# Antibody Fv design against a DUF5678 protein

The target was a bacterial DUF5678 domain-containing protein.

Target sequence: MTQLTPKQPPRRGRIFPERTLSPEELARRKAEDEAFDQRCWAIFERVRPELIQEHYGWYVGVEPDSGDYFIDADRMQAHKKVLEKYPNTDHFVYCLNETGTTGRI

Starting Fv, numbered sequentially along each chain: VH: QVQLVQSGAEVKKPGASVKVSCKASGYTSDKYIINWVRQAPGQGLEWMGEIASYNGDTYYDEKFQGRVTMTRDTSISTAYMELSRLRSDDTAVYYCARNYYYPTRWDNYWGQGTTVTVSS VL: DIQMTQSPSFLSASVGDRVTITCRASQSVLLALAWYQQKPEKAPKRLIYKASNLESGVPSRFSGSGSGTEFTLTISSLQPEDFATYYCQQLFEFPRTFGQGTKLEIK

Modelled complex:
Amino acid sequence: MTQLTPKQPPRRGRIFPERTLSPEELARRKAEDEAFDQRCWAIFERVRPELIQEHYGWYVGVEPDSGDYFIDADRMQAHKKVLEKYPNTDHFVYCLNETGTTGRI
Amino acid sequence: QVQLVQSGAEVKKPGASVKVSCKASGYTSDKYIINWVRQAPGQGLEWMGEIASYNGDTYYDEKFQGRVTMTRDTSISTAYMELSRLRSDDTAVYYCARNYYYPTRWDNYWGQGTTVTVSS
Amino acid sequence: DIQMTQSPSFLSASVGDRVTITCRASQSVLLALAWYQQKPEKAPKRLIYKASNLESGVPSRFSGSGSGTEFTLTISSLQPEDFATYYCQQLFEFPRTFGQGTKLEIK
């Protein structure tokens, strides 16, 4: 499993503190976020070599529960393709480049 | 938990620019989307644009294209919105709001708002 | 742009009433619809995401339903703290448009 992770203090309440998450709940949510990220990345890493030569700079929407992916030159269209088939699950959209991001390193 | 703290109120003259900051504290990750939403006095919420924290990609409402710039500095967990060529109808409260990558189910936080007043 | 139209724009109700607010999208947004509550001089607070999922810490008297172009927010038994302005927002495409708002006031 990945090394993580910034330490997070318990959520501090204000007038209505009952909504403060325990340290254990914060850790669990963080682990779920990281697991989601890792599952998405694994799909992207698998498909990137197959796609990058012909579609450099395109976008890949990955849905980690199914393992499906969708590509488009336009990020919003890649995102919409995922939503049309998987409206109830979370997904992530990567750029087909060396880092998976659109910004320069 | 996560809190978004925005910079203080601004008073500007027409033609000037304003840059509002939004700093996240507490738990942070590089997979957030920061939205900027404004609200003129007595009016509804107006989405201005968003920036993806992880890569800096931006999307702006067409009405602000050419006048708005959204940036972020991940090393200090801070996002910025700059609006140029200010007009009196830009007077509003400007909010930042954070979501875990869209769509998300447990990670929606809002800053306290920054009042920007542009003298008419 | 996808236009989001709320009905009604203004609503007067008593504590204990059942209240329903409707949001219509000019084209399908699937389930990509959120509901927000805003009190005067406060930032909005998300109540519902993906049309029907209740945000953590939001009382169960709030519920959301709908898909495509028609959505509702329901408050089953109105409480004093529920008097506020409510907004829907679509998150299907850019721009992420809000409805015009529904102001809920005490009768």

All structures and outcomes here were predicted by computation, and none was measured experimentally.

## Trial 1

Light-chain phenylalanine 92 was mutated to leucine and glutamate 93 to aspartate. Phe92 had touched target Lys80 and Leu83, and Glu93 had salt-bridged Lys80. Predicted binding held, and the starting design remained the baseline. In a shifted pose, Leu92 touched only Leu83, while Asp93 kept the bridge, suggesting that either acid served.

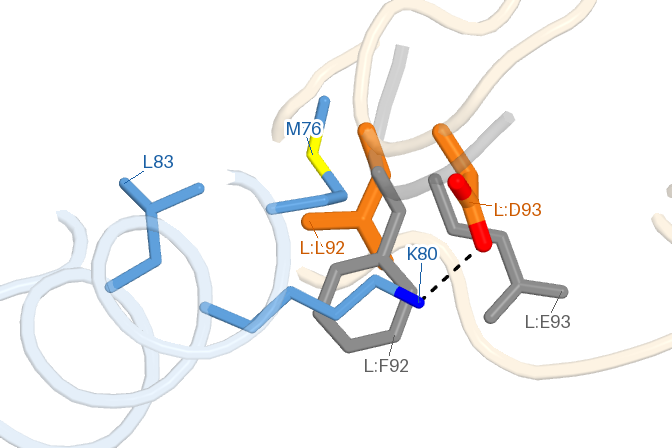
Light-chain phenylalanine 92 to leucine and glutamate 93 to aspartate (old gray, new orange), with target Met76, Lys80 and Leu83 (blue). These views use one predicted model apiece and draw its polar contacts as dashes; only those that persist from model to model count as bonds in the text.

## Trial 2

Light-chain phenylalanine 92, against target Lys80 and Leu83, was mutated to tyrosine. Modelled affinity was neither raised nor lowered, and the baseline stood. Tyr92 preserved that packing and hydrogen-bonded to target Glu84 without evident benefit.

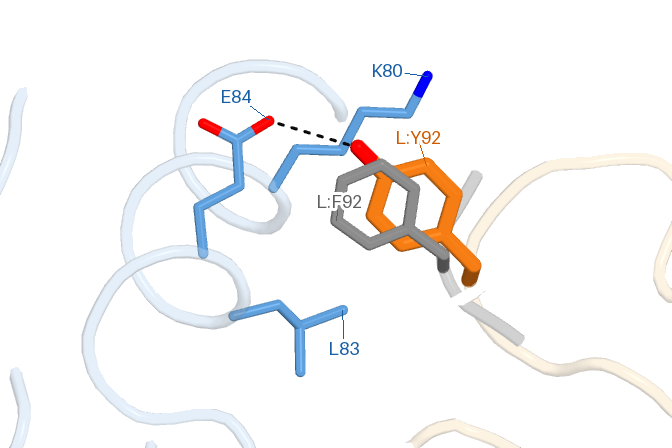
Light-chain phenylalanine 92 to tyrosine, with target Lys80, Leu83 and Glu84.

## Trial 3

Light-chain leucine 30, resting on target Leu83 and Glu84, was mutated to tryptophan. The mutation was predicted to be affinity-reducing and was discarded. No reliable pose emerged; the indole may have been too bulky.

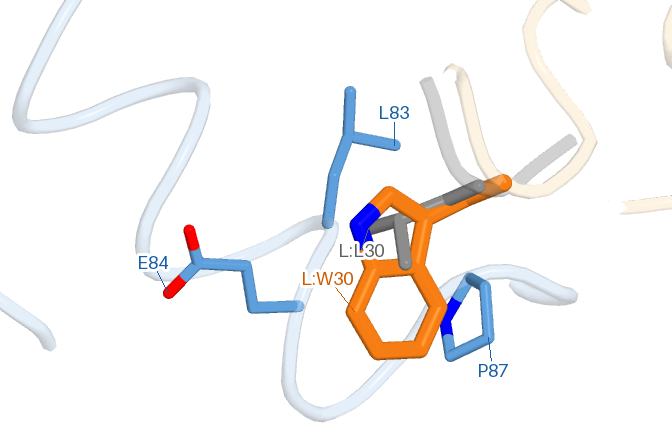
Light-chain leucine 30 to tryptophan, with target Leu83, Glu84 and Pro87.

## Trial 4

Heavy-chain tyrosine 102 to methionine accompanied light-chain glutamate 93 to isoleucine. The originals had contacted target His79 and Lys80, respectively. Our calculations indicated that the pair disfavored complex formation, and it was dropped. The pose was uncertain, but removing an aromatic ring or a salt-bridging acid could explain this.

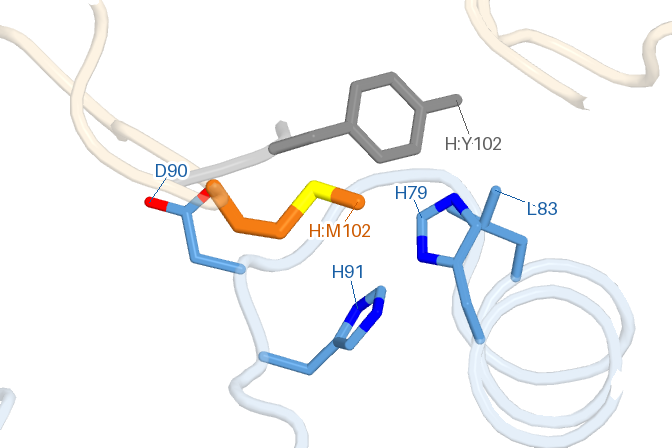
Heavy-chain tyrosine 102 to methionine, with target His79, Leu83 and His91.

## Trial 5

Heavy-chain tyrosine 59 to asparagine and tyrosine 109 to alanine joined light-chain leucine 30 to histidine. Tyr59 had touched target Arg75, Leu30 had touched target Leu83 and Glu84, and Tyr109 had lacked a steady partner. The variant's predicted binding was weaker than that of the baseline, which stayed. Without a dependable pose, the cause remained unclear.

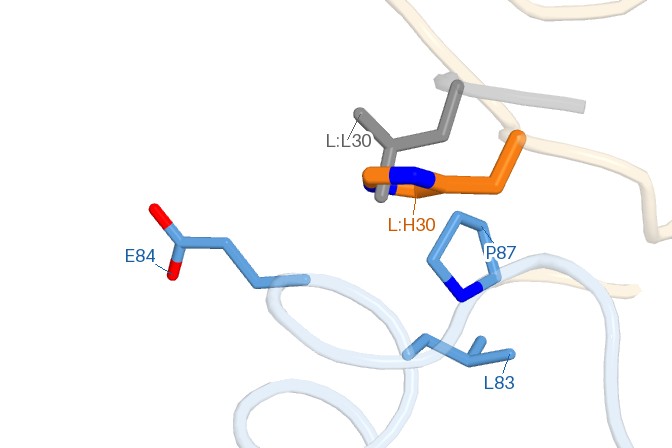
Light-chain leucine 30 to histidine, with target Leu83, Glu84 and Pro87.

## Trial 6

Heavy-chain asparagine 55, against target Thr101 and Thr102, was mutated to aspartate, and heavy-chain tyrosine 102, against target His79, to tryptophan. Predicted binding improved, and both entered the baseline. Trp102 spanned target His79, Leu83 and His91, while Asp55 added backbone hydrogen bonds with target Thr102 and Arg104. The broader ring, those bonds or both may have helped.

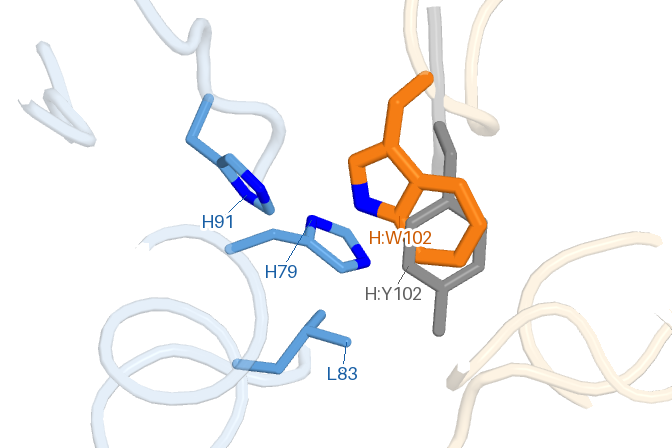
Heavy-chain tyrosine 102 to tryptophan, with target His79, Leu83 and His91.

## Trial 7

Heavy-chain tryptophan 106 to histidine accompanied light-chain phenylalanine 92 to tyrosine. Trp106 had lain against target Arg29 and Glu32, and Phe92 against target Lys80 and Leu83. Relative to the baseline, modelled affinity was raised, and both were kept. His106 only grazed Arg29 and Tyr92 packed as before, so these contacts did not explain the gain.

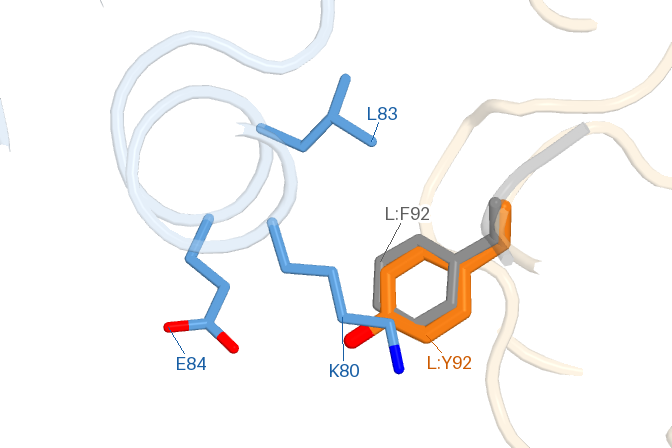
Light-chain phenylalanine 92 to tyrosine, with target Lys80, Leu83 and Glu84.

## Trial 8

Heavy-chain lysine 31 to threonine and histidine 106 to tyrosine joined light-chain tyrosine 92 to glutamine. Lys31 had touched target Asp37 and Phe92, His106 had grazed target Arg29, and Tyr92 had covered target Lys80 and Leu83. The set was predicted to be strongly affinity-reducing and was rejected. No trustworthy pose emerged; lost packing was one possible cause.

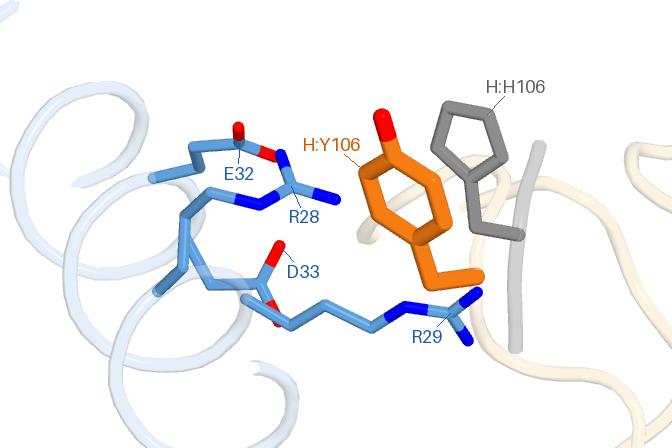
Heavy-chain histidine 106 to tyrosine, overlaid on the earlier pose, with target Arg29, Glu32 and Asp33.

## Trial 9

Heavy-chain glycine 56 was mutated to aspartate and tyrosine 100 to arginine. Gly56 had brushed target Arg104, and Tyr100 had contacted target Asp33, Phe36 and Asp37. Our calculations indicated that the pair favored complex formation, and it joined the baseline. Arg100 salt-bridged both target aspartates, plausibly suiting this acidic patch. Asp56 may also have contributed, touching target Gly103 and hydrogen-bonding to Arg104's backbone.

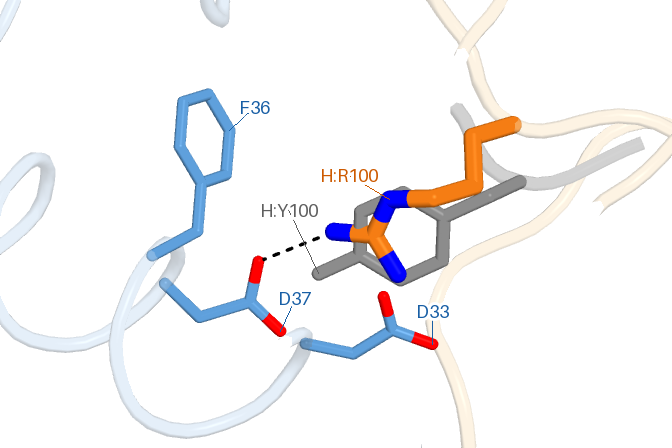
Heavy-chain tyrosine 100 to arginine, with target Asp33, Phe36 and Asp37.

## Trial 10

Heavy-chain tryptophan 102 to tyrosine accompanied light-chain phenylalanine 94 to leucine. Trp102 had touched target His79, Leu83 and His91, and Phe94 target Met76. The variant's predicted binding was about as strong as the baseline's, and neither mutation was kept. Both replacements retained those partners, suggesting that smaller side chains sufficed in this pose.

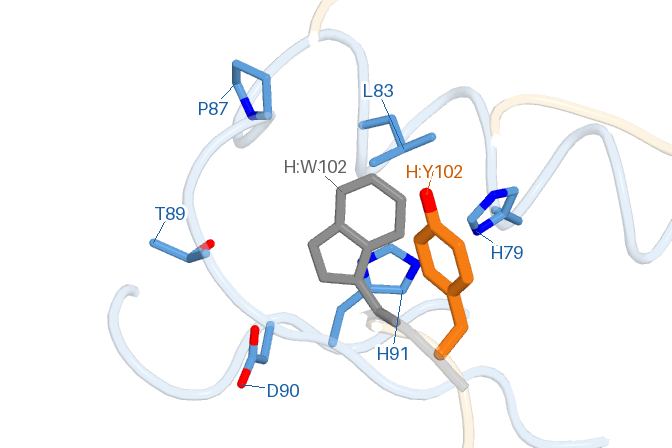
Heavy-chain tryptophan 102 to tyrosine, with target His79, Leu83 and His91.

## Trial 11

Heavy-chain proline 103 to aspartate and threonine 104 to serine joined light-chain glutamate 93 to aspartate. The first two had skimmed target Asp90, and Glu93 had salt-bridged target Lys80. Predicted binding improved, and all three were carried forward. Their contacts were unchanged, but the pose shifted: heavy-chain Arg105 packed against Asp90, while light-chain Lys50 left it for target Pro87 and Asn88. That rearrangement may have been responsible.

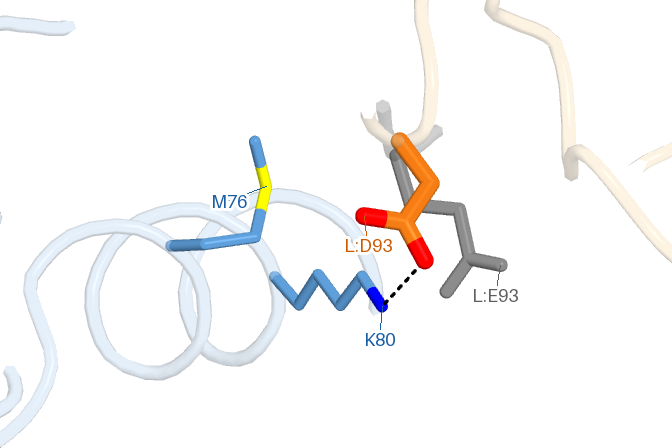
Light-chain glutamate 93 to aspartate, with target Met76 and Lys80.

## Trial 12

Heavy-chain lysine 31 and aspartate 55 were each mutated to serine. Lys31 had touched target Asp37; Asp55 had salt-bridged target Arg75 and hydrogen-bonded to target Thr102. Modelled affinity was lowered, and the baseline stood. Ser31 had no steady contact and Ser55 only faint ones, probably because serine lacked reach and complementary charge.

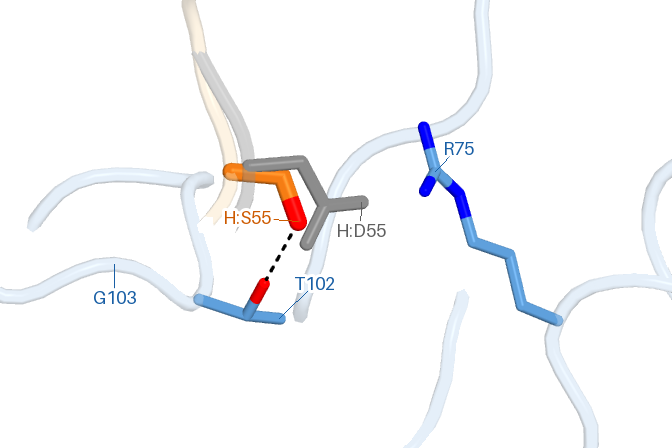
Heavy-chain aspartate 55 to serine, with target Arg75, Thr102 and Gly103.

## Trial 13

Heavy-chain serine 104 to leucine joined light-chain serine 56 to tryptophan and aspartate 93 to serine. The original serines had grazed target Asp90 and Arg29, respectively, and Asp93 had salt-bridged target Lys80. The combination was predicted to be affinity-reducing and was dropped. Trp56 reached target Leu21 and Arg29, but Leu104 found no steady partner and Ser93 only hydrogen-bonded to Lys80. The lost charge pair may have outweighed the added packing.

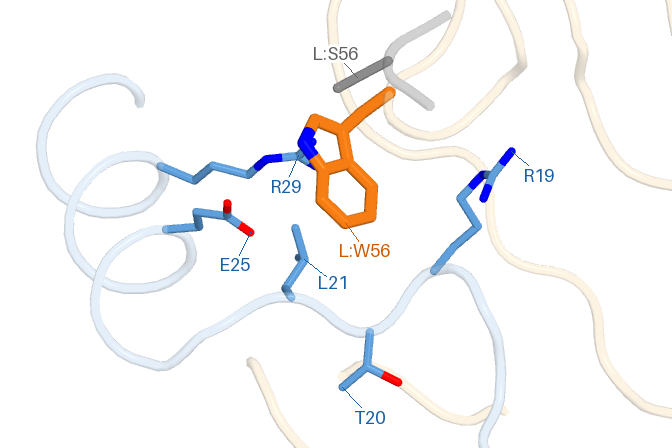
Light-chain serine 56 to tryptophan, with target Leu21 and Arg29.

## Trial 14

Heavy-chain tyrosine 54 was mutated to leucine and arginine 100 to lysine. Tyr54 had contacted target Phe92 and Gly103, and Arg100 had bridged target Asp33 and Asp37. Our calculations indicated that the pair disfavored complex formation, and it was discarded. In a shifted pose, Leu54 still touched Phe92 but lacked the backbone bond to Gly103, and Lys100 bridged only Asp37. Either loss could have mattered.

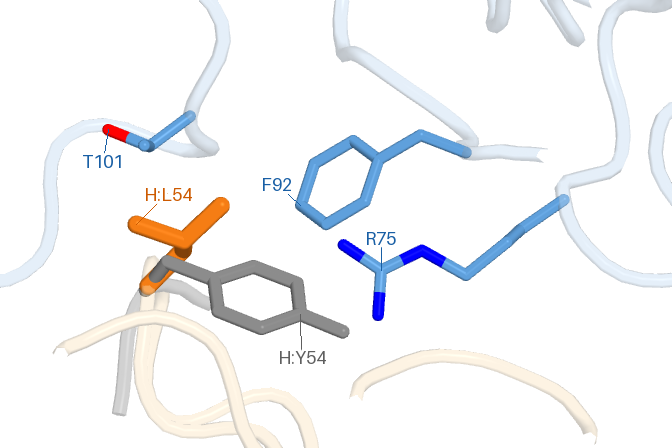
Heavy-chain tyrosine 54 to leucine, with target Arg75, Phe92 and Thr101.

## Trial 15

Light-chain arginine 96, which had no lasting target contact, was mutated to tryptophan. The variant's predicted binding was stronger, making it the baseline. Trp96 packed against target Met76, whose nonpolar side chain probably suited an indole better than a charge.

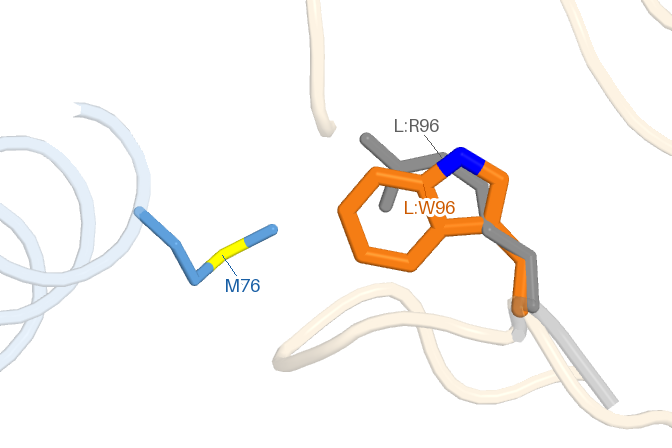
Light-chain arginine 96 to tryptophan, with target Met76.

## Trial 16

Heavy-chain tyrosine 27 to asparagine accompanied light-chain leucine 31 to threonine. Tyr27 had contacted target Lys30 and Asp33, and Leu31 target Pro87 and Asn88. Predicted binding worsened, and the baseline stayed. Asn27 lost steady contact, while Thr31 hydrogen-bonded to Pro87's backbone but left Asn88. The smaller side chains likely buried less surface.

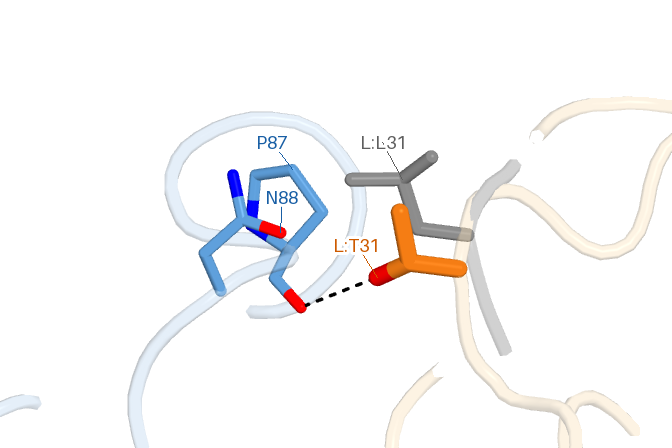
Light-chain leucine 31 to threonine, with target Pro87 and Asn88.

## Trial 17

Heavy-chain arginine 100 to tyrosine accompanied light-chain leucine 91 to phenylalanine. Arg100 had bridged target Asp33 and Asp37, and Leu91 had brushed target His79 and Leu83. The pair was predicted to be affinity-reducing and was rejected. Tyr100 hydrogen-bonded to Asp37 and Phe91's backbone to His79, apparently too little to replace the salt bridges.

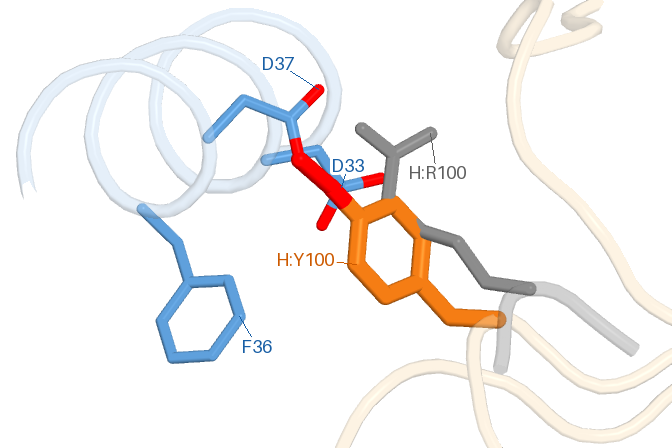
Heavy-chain arginine 100 to tyrosine, with target Asp33, Phe36 and Asp37.

## Trial 18

Heavy-chain aspartate 56 was mutated to glycine and tryptophan 102 to tyrosine. Asp56 had touched target Thr102 and Gly103, and Trp102 target Arg75, Met76 and His79. Modelled affinity was sharply lowered, and the baseline stood. Gly56 merely grazed target Arg104, Tyr102 traded packing against Arg75 for a hydrogen bond, and heavy-chain Arg105 lost target Asp90. Tyrosine's tolerance in trial 10 cast suspicion on the glycine, although the pose had since shifted.

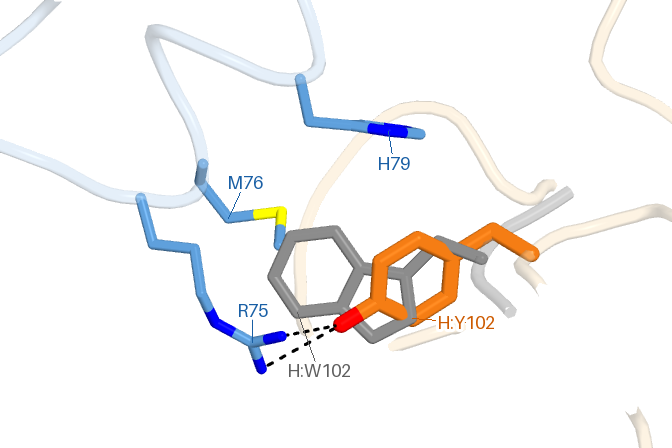
Heavy-chain tryptophan 102 to tyrosine, with target Arg75, Met76 and His79.

## Final design and target preferences

The best design came from trial 15, included the mutations of trials 6, 7, 9 and 11, and was predicted to bind far better than the start.

Final sequence: VH: QVQLVQSGAEVKKPGASVKVSCKASGYTSDKYIINWVRQAPGQGLEWMGEIASYDDDTYYDEKFQGRVTMTRDTSISTAYMELSRLRSDDTAVYYCARNRYWDSRHDNYWGQGTTVTVSS VL: DIQMTQSPSFLSASVGDRVTITCRASQSVLLALAWYQQKPEKAPKRLIYKASNLESGVPSRFSGSGSGTEFTLTISSLQPEDFATYYCQQLYDFPWTFGQGTKLEIK

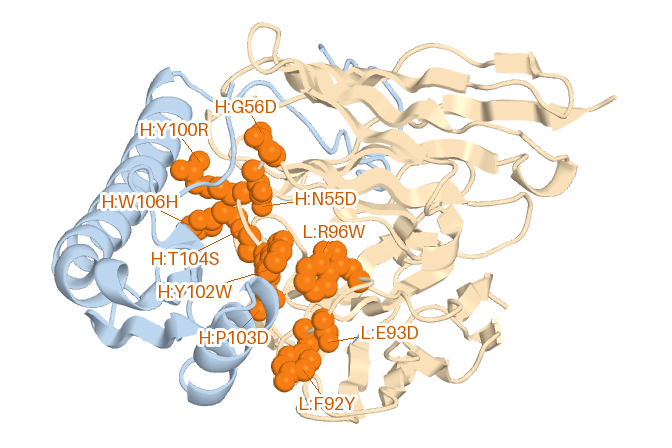
The final complex, with the target pale blue, the binder pale orange and mutated side chains as orange spheres.

The predictions favored complementary charges: heavy-chain Arg100 at target Asp33 and Asp37, heavy-chain Asp55 at target Arg75, and an acid at light-chain 93 facing target Lys80. They also favored heavy-chain Lys31 beside target Asp37 and heavy-chain Asp56 against target Thr102 and Gly103.

For packing, they favored heavy-chain aromatics: Tyr27 at target Lys30, Tyr54 at target Phe92 and Trp102 at target His79. The preferred light-chain residues were Trp96 at target Met76, Tyr92 and Leu30 at target Leu83, and Leu31 at target Pro87.

They argued against tryptophan at light-chain 30, neutralizing the paired charges, or replacing packing residues with smaller polar ones. Most mutations came in groups, so of these preferences only those for light-chain Trp96 and against light-chain Trp30 were shown in isolation.